Fitting a minibinder to a wheat dirigent protein

The starting design is a helical minibinder of 69 residues that lies across the strands and loops of a dirigent protein from Triticum.

Target sequence: MANFQITPRAAFVESNELNFRSLYLFHTPLGSNQNQSGIIDSNVTTGLGAAVVNNWPICDGPSPGATVVARAQGLHIYAGNWQNTFSITFEVERFKGSTLQVMGISVEEGEWAIVGGTGQFAMATGVIYKKFHEQRSEGNIIELTIHGFCPMVHR

Starting design: EEEVFERLLRAVRRGDLRAFQRLAIEHGVSSAFQPTVEEMLANGAPPEYAEEWLRALREAYGDRFFPSS

Predicted structure:
């Protein structure tokens, strides 16, 4: 038997504030270390249905020897804008296996929205700020600032 | 293709994300790198870097830059 219980909560709920700074996302659409691939080039004049897959490392520094702390894994679909939907899967030991779920659209100065999370970041909400850092021959590096909140998980 | 490419360069040179997007979709530019170029423009890359990058993409992709044409 299904149970649909709804209980009012207090005006505030204890939460952790996430402030992850100095993270560097590596876009590499060219070369042997390609981490982004077009999977559908739409044949319709509107471009609808064009699709790209990404597996972008997020590192603790902008140098090639920096440590991968997470990966942004997901899709871009052209829907009148490039809609992106991906998971940030953490690999650093402290958060290993926990995820942030992200959605966004490629617009000028657009943030990425944190629309959920798993593990240590269950029920996360927030925003990811992006800033161009460096252009390289095979791609570029974007600096990320993650600002979010998630309920404290007890027990 | 040269005329379209010059229009893409002008859009990128002026930082016009929307113009770049419209031209790239209309003329069948490879989807493989379109979001990366758009993120550069969206996140404050200097226009000269975006222009330089677009030229590098054209050279690296060759015929695959306009895969349908």
């Amino acid at each position: 038997m299904a149970n649909f219980q709804i209980t009012p909560r207090a005006a505030f709920v204890e939460s952790n504030e996430l402030n992850f700074r100095s993270l560097y996302l590596f876009h590499t659409p060219l070369g042997s270390n390609q981490n982004q691939s077009g999977i559908i080039d739409s044949n319709v004049t509107t471009g609808l249905g064009a699709a790209v897959v990404n597996n972008w490392p997020i590192c603790d520094g902008p140098s090639p020897g920096a440590t991968v702390v997470a990966r942004a894994q997901g899709l871009h679909i052209y829907a009148g804008n490039w809609q992106n939907t991906f998971s940030i899967t953490f690999e650093v030991e402290r958060f290993k296996g926990s995820t942030l779920q992200v959605m966004g659209i490629s617009v000028e100065e657009g943030e990425w929205a944190i629309v959920g999370g798993t593990g240590q970041f269950a029920m996360a909400t927030g925003v990811i700020y992006k800033k161009f850092h460096e252009q390289r021959s095979e791609g570029n590096i974007i600096e990320l600032t993650i600002h979010g909140f998630c309920p404290m998980v007890h027990r | 293709e040269e005329e379209v490419f010059e229009r893409l360069l002008r859009a990128v040179r002026r930082g016009d994300l929307r113009a770049f997007q419209r031209l790239a979709i209309e003329h069948g530019v490879s989807s493989a790198f379109q979001p990366t170029v758009e993120e550069m423009l969206a996140n404050g890359a200097p226009p000269e870097y975006a222009e330089e990058w677009l030229r590098a993409l054209r050279e690296a992709y060759g015929d695959r830059f306009f895969p349908s044409s």

The binder's third helix runs through the middle of the site, setting Pro35 against target Val52, His76 and Trp82 and pairing Glu39 with target Lys130. Its second helix reaches target Tyr78 and Asn81, while its fourth covers target Leu30 and Phe132. All structures and binding outcomes here are computed, not measured. Each design is made from, and compared with, the best so far, called the incumbent. Residues belong to the binder unless marked as the target's.

Is A32I+A45N predicted to be the better binder? No, it is predicted to be far worse. Ala32, in the third helix, hydrogen-bonds through its backbone to target Gln36, and Ala45, in a loop, rests on target Phe132. The variant cannot be placed reliably, so crowding by the larger side chains is only a guess.

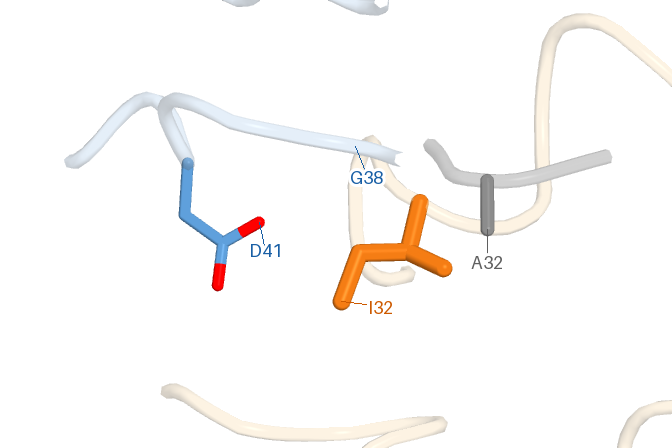
A32I near target Gly38 and Asp41, with the old side chain gray, the new one orange and target residues blue. These views use one predicted model apiece and draw its polar contacts as dashes; the discussion ignores those that don't recur across predictions.

Up, down or flat: where does A32R+L57G send predicted binding? Far down. Glycine removes the fourth-helix side chain that lies on target Leu30 and may loosen that helix, while arginine adds bulk and charge at position 32. The modelled placement is uncertain, and neither mutation can be blamed alone.

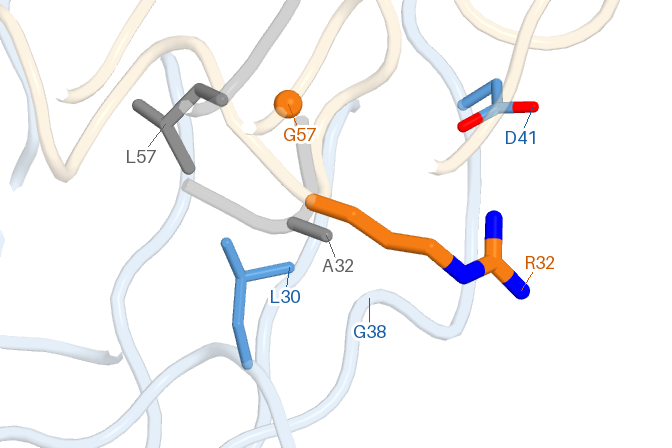
A32R+L57G with target Leu30, Gly38 and Asp41.

Does A32Q weaken or strengthen binding? It is predicted to weaken it. Again no dependable bound arrangement emerges. This single mutation suggests that the starting design prefers a small residue where its backbone meets target Gln36.

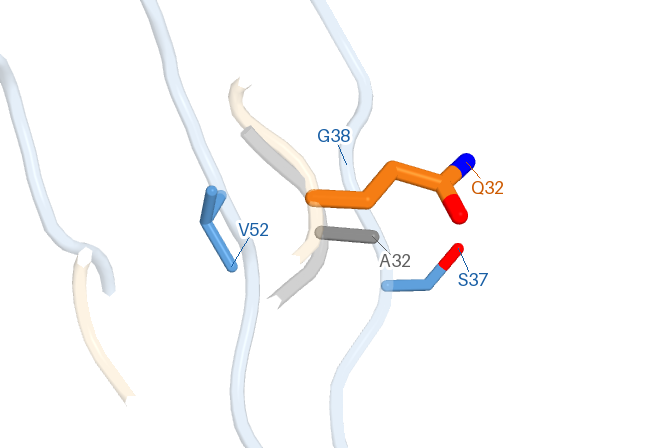
A32Q with target Ser37, Gly38 and Val52.

With S31N+Y61F, does the binder hold on any differently? Yes, its predicted hold is far weaker. Ser31, early in the third helix, hydrogen-bonds to target Ile40 and Asp41, and Tyr61, in the fourth, to the backbone of target Pro29. Phenylalanine lacks the hydroxyl for that bond and asparagine needs more room than serine, but the new contacts are too uncertain to read.

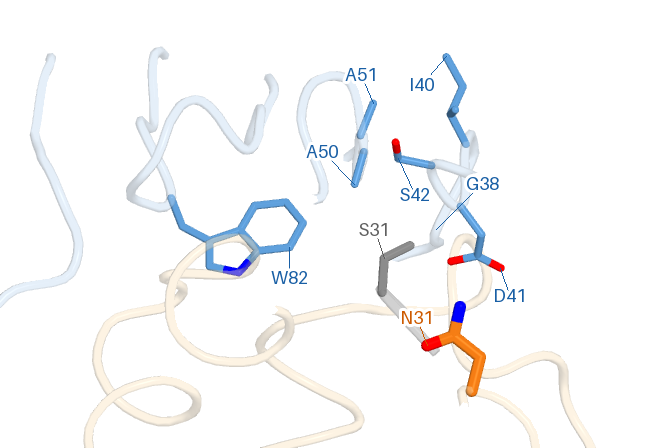
S31N laid onto the incumbent's pose, near target Ile40, Asp41 and Trp82.

Is L17F+P46L likely to hurt or help the interaction? It is predicted to hurt badly. Leu17, in the second helix, touches target Val107, and Pro46, in a loop, touches target Phe132. Losing proline's rigidity could unsettle that loop, though no trustworthy complex is available to support the idea.

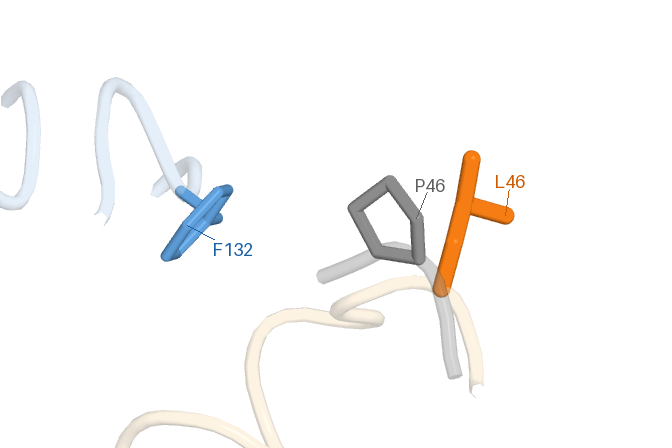
P46L laid onto the incumbent's pose, beside target Phe132.

Would S31A+W53Q make a stronger or weaker binder? Stronger, by prediction, and it becomes the incumbent. Ala31 gives up serine's side-chain hydrogen bonds but keeps its backbone bond to target Asp41. In the fourth helix, Gln53 trades tryptophan's broad packing, including target Pro29 and Leu30, for a hydrogen bond to target Gln135. Asn43 gains a bond to target Lys130. Less bulk may let the helices settle differently, but the mutations' contributions cannot be separated.

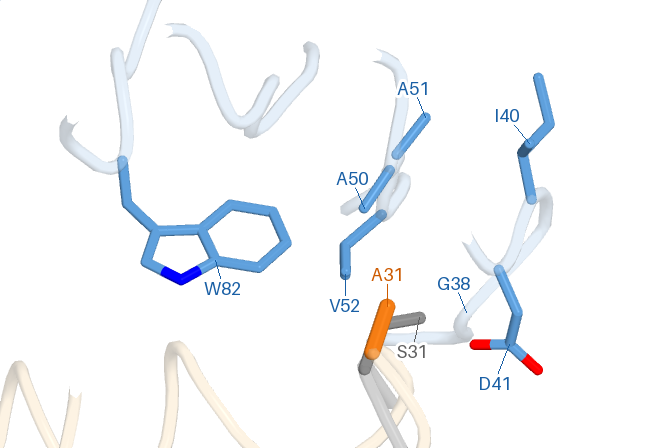
S31A with target Ile40, Asp41, Ala50 and Trp82.

Is P35F predicted to be the better binder? Yes, far better, and it is carried forward. Phe35 keeps proline's contacts with target Val52, His76 and Trp82 and also reaches target Trp56. Its ring probably fills this largely aromatic pocket more fully, and removing proline may also relax the third helix. Farther along that helix, Ala42 now meets target Ser106 and Val107.

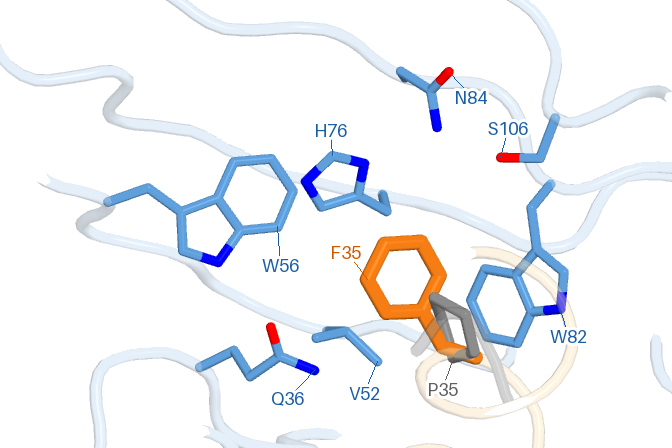
P35F with target Val52, Trp56, His76 and Trp82.

Up, down or flat: how does A31T+N43E affect predicted binding? Down, by a lot. Thr31 adds hydrogen bonds to target Ile40 and Asp41. At the helix's other end, Glu43 bonds to target His27 but loses asparagine's bonds to target Lys130 and the backbone of target Phe132. That lost anchoring, or a branched residue wedged in at position 31, may outweigh the gains.

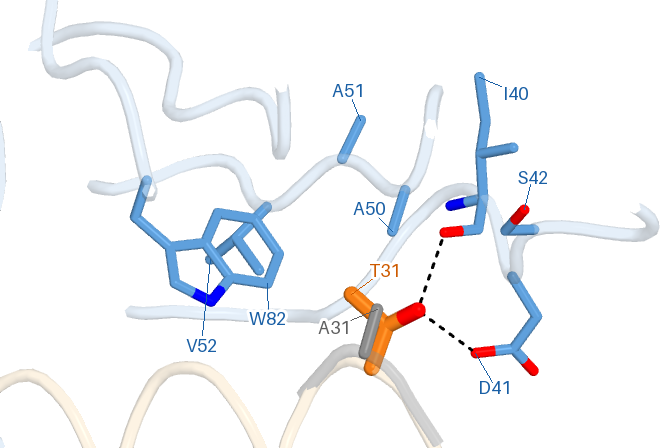
A31T with target Ile40, Asp41, Ala50 and Trp82.

Does F35P+Y49A weaken or strengthen binding? It weakens predicted binding. Restoring proline loses the contact with target Trp56, and Ala42 leaves target Ser106 and Val107. Ala49, in the fourth helix, still touches target Phe132 and Gln135 as tyrosine does. Given the effect of P35F alone, the reversal is the likelier cause.

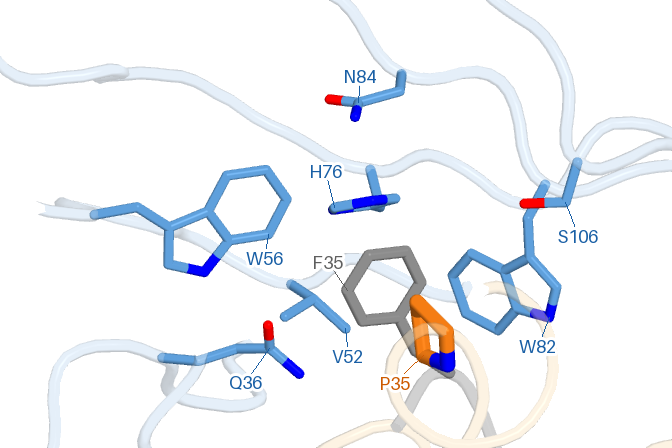
F35P with target Val52, Trp56, His76 and Trp82.

If we swap in L17Y+Q34N, does the grip change? Yes, it is predicted to be much weaker. Tyr17 hydrogen-bonds to the backbone of target Glu108, a residue that leucine only grazes. In the third helix, however, the shorter Asn34 nearly loses target Trp82, and Ala42 comes away from target Ser106 and Val107. The new bond may come at the expense of that helix's fit.

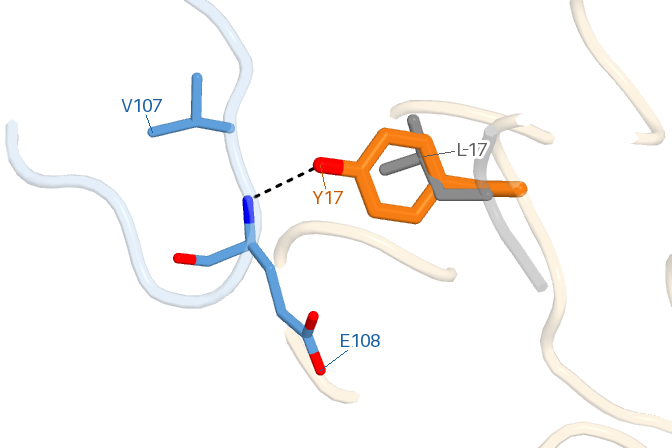
L17Y with target Val107 and Glu108.

Is F35P+Q53W likely to hurt or help? It is expected to hurt greatly. Trp53 regains broad packing around target Pro29, Leu30 and Gln135, where glutamine makes only faint contact, but Pro35 again falls short of target Trp56. Bulk at the edge apparently cannot replace a filled central pocket.

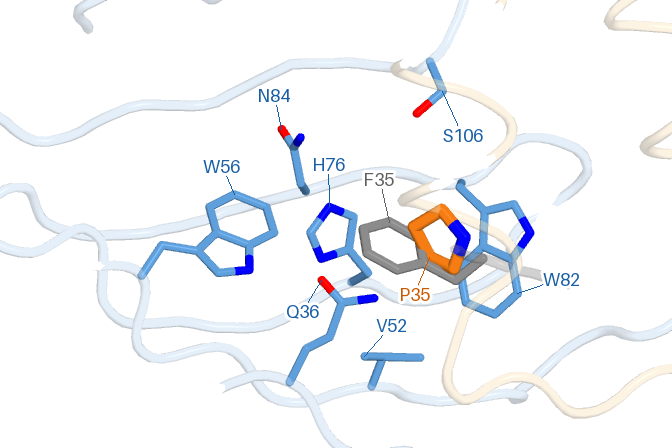
F35P among target Val52, Trp56, His76 and Trp82.

Would you call L17R+Y49A a stronger or weaker binder? Stronger in the prediction, making it the new incumbent. Where leucine hardly engages, Arg17 forms a salt bridge with target Glu108, hydrogen-bonds to target Asn81 and lies against target Val107. Ala49 retains contact with target Phe132 and Gln135. A long, positive side chain suits this acidic loop and plausibly explains the gain, although neither mutation is tested alone.

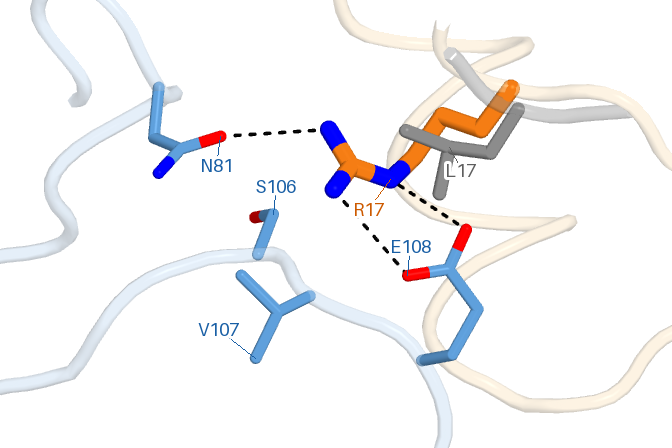
L17R with target Asn81, Val107 and Glu108.

Is S68H predicted to be the better binder? No, it is predicted to be comparable, so the incumbent stays. Ser68, in the binder's tail, has no lasting partner, whereas histidine rests on target Asp41. A contact from a presumably mobile tail may be worth little.

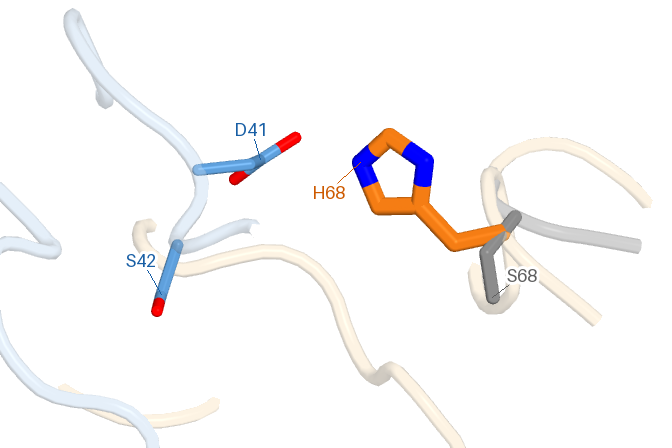
S68H with target Asp41 and Ser42.

Up, down or flat: what does N43D do to predicted binding? Flat, and Asn43 stays. Aspartate replaces the hydrogen bond to target Lys130 with a salt bridge while preserving the backbone bond to target Phe132. Glu43 lost that backbone bond earlier, hinting that length matters more than charge here.

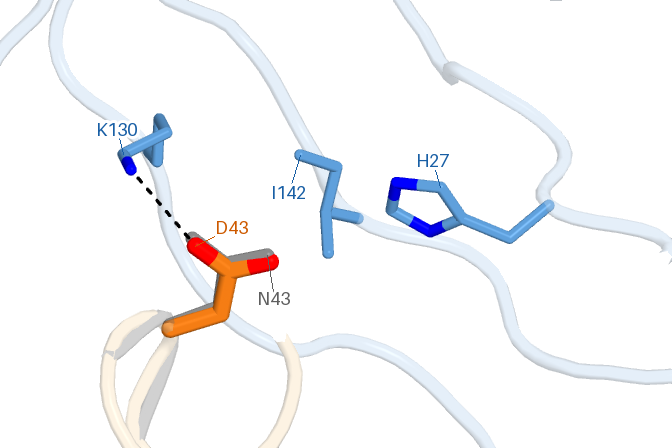
N43D with target His27, Lys130 and Ile142.

Does G44L+A56D weaken or strengthen binding? Neither; predicted binding is steady, and the pair is not kept. Both original residues only brush the target. Leu44, in a loop, now lies against target Glu108 and Glu109, and Asp56, in the fourth helix, bonds to target Gln135. These gains may be offset as Gln53 loses its bond to that same glutamine and Asn43 its backbone bond to target Phe132.

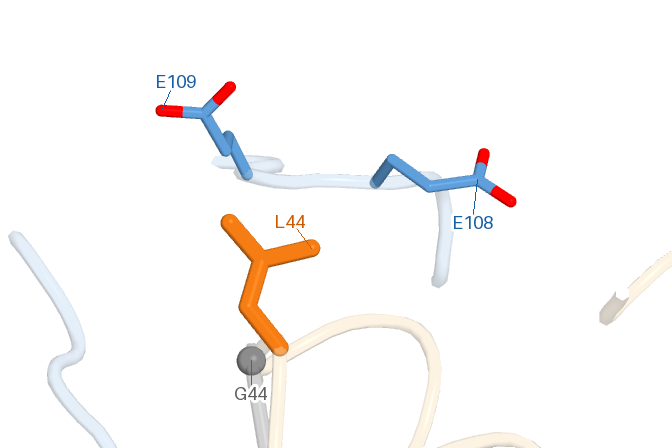
G44L with target Glu108 and Glu109.

With R17N+A31Y, does the binder hold on any differently? Yes, its modelled hold is far poorer. Asn17 keeps none of arginine's contacts with target Asn81, Val107 and Glu108. Tyr31 spreads beyond alanine's footprint to target Ser42, Gly47 and Trp82, but may be too large for this close approach. Either change could contribute.

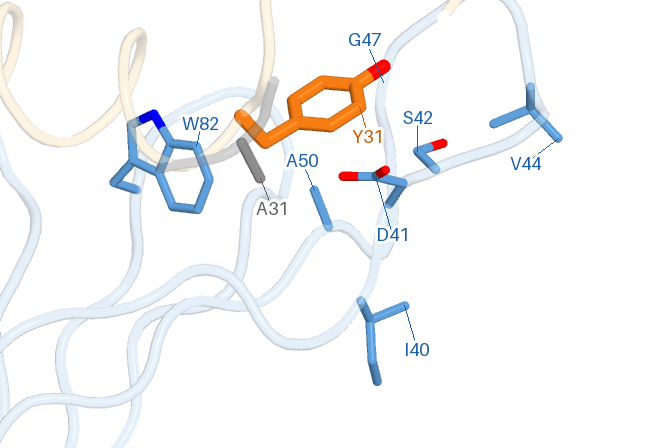
A31Y with target Asp41, Ser42, Gly47, Ala50 and Trp82.

Is A56R likely to hurt or help the interaction? Neither; it is predicted to stay about the same, and the incumbent stands. Alanine skims target Leu30, while arginine reaches the backbone of target Ser137. A hydrogen bond at the rim may offer little over bonding to water.

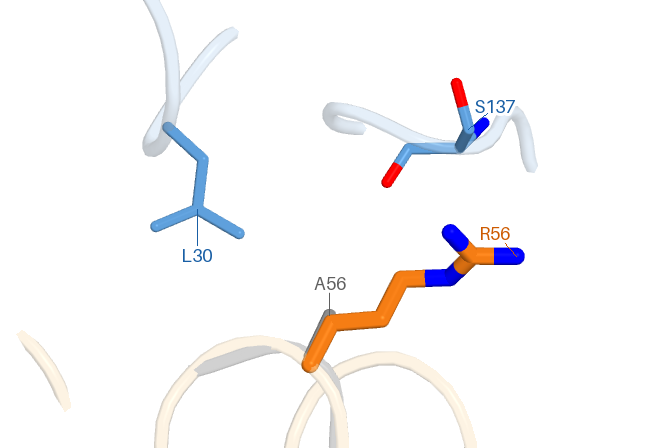
A56R with target Leu30 and Ser137.

Would A32Q+A56R be a stronger or weaker binder? Neither; it is predicted to be comparable and is not adopted. Arg56 again bonds to target Ser137, and Gln32 replaces alanine's faint contacts with hydrogen bonds to the backbone of target Pro29 and Gln36. Since A56R alone is neutral, A32Q appears tolerated here. It set back the starting design, so its effect seems to depend on the surrounding interface.

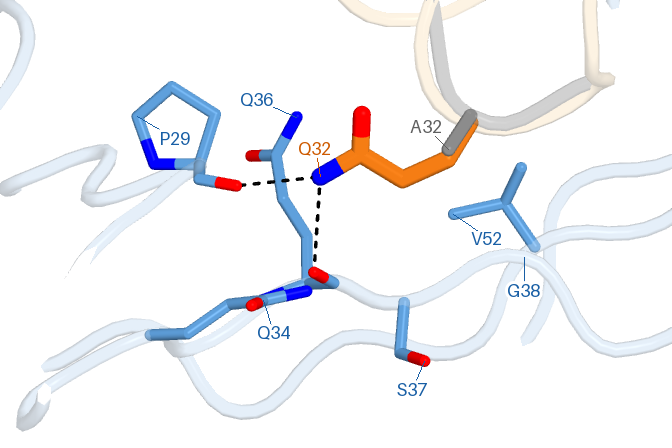
A32Q with target Pro29, Gln36, Ser37 and Gly38.

Is E38Q predicted to be the better binder? No, about equal, so Glu38 remains in the third helix. Glutamine still leans on target Trp82 but loses the hydrogen bond to it. Gln21 switches its own bond from target Tyr78 to that tryptophan, Gln34 gains contact with it too, and Arg17 loses its salt bridge. The changes may roughly cancel, suggesting that this salt bridge is not essential.

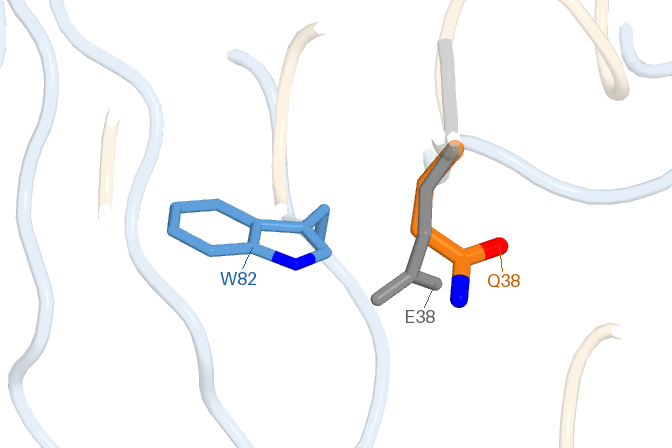
E38Q beside target Trp82.

The best design overall carries L17R+S31A+P35F+Y49A+W53Q. It is predicted to bind far better than the starting design, with a confidently modelled interface.

Final design: EEEVFERLLRAVRRGDRRAFQRLAIEHGVSAAFQFTVEEMLANGAPPEAAEEQLRALREAYGDRFFPSS

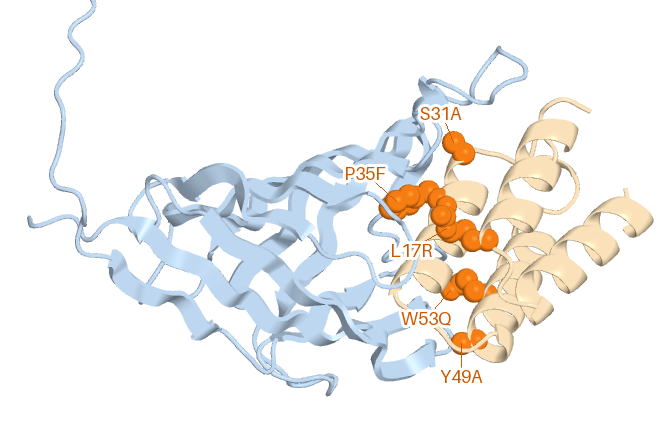
The whole final complex, with the target pale blue, the binder pale orange and side chains that differ from the start as orange spheres.

Above all, the predictions favor an aromatic ring at binder position 35, filling the pocket of target Val52, Trp56, His76 and Trp82. Around it, they favor a small alanine at 31 beside target Asp41, and asparagine or aspartate at 43 to engage target Lys130 while the backbone pairs with target Phe132. On the flanks, they favor a long, positive arginine at 17 near target Asn81 and Glu108, with alanine at 49 and glutamine at 53 near target Gln135. The support for positions 17, 31, 49 and 53 comes only from paired mutations. The final interface also retains Glu39 against target Lys130, Ala45 and Pro46 on target Phe132, and Leu57 and Tyr61 on target Leu30.

The predictions argue against proline at 35 and, less directly, against larger residues at 31, glutamate at 43 and disturbing the residues that cover target Phe132 from the loop or target Leu30 from positions 57 and 61. Enlarging position 32 is neutral at best, and extra contacts from the rim or tail bring no predicted gain.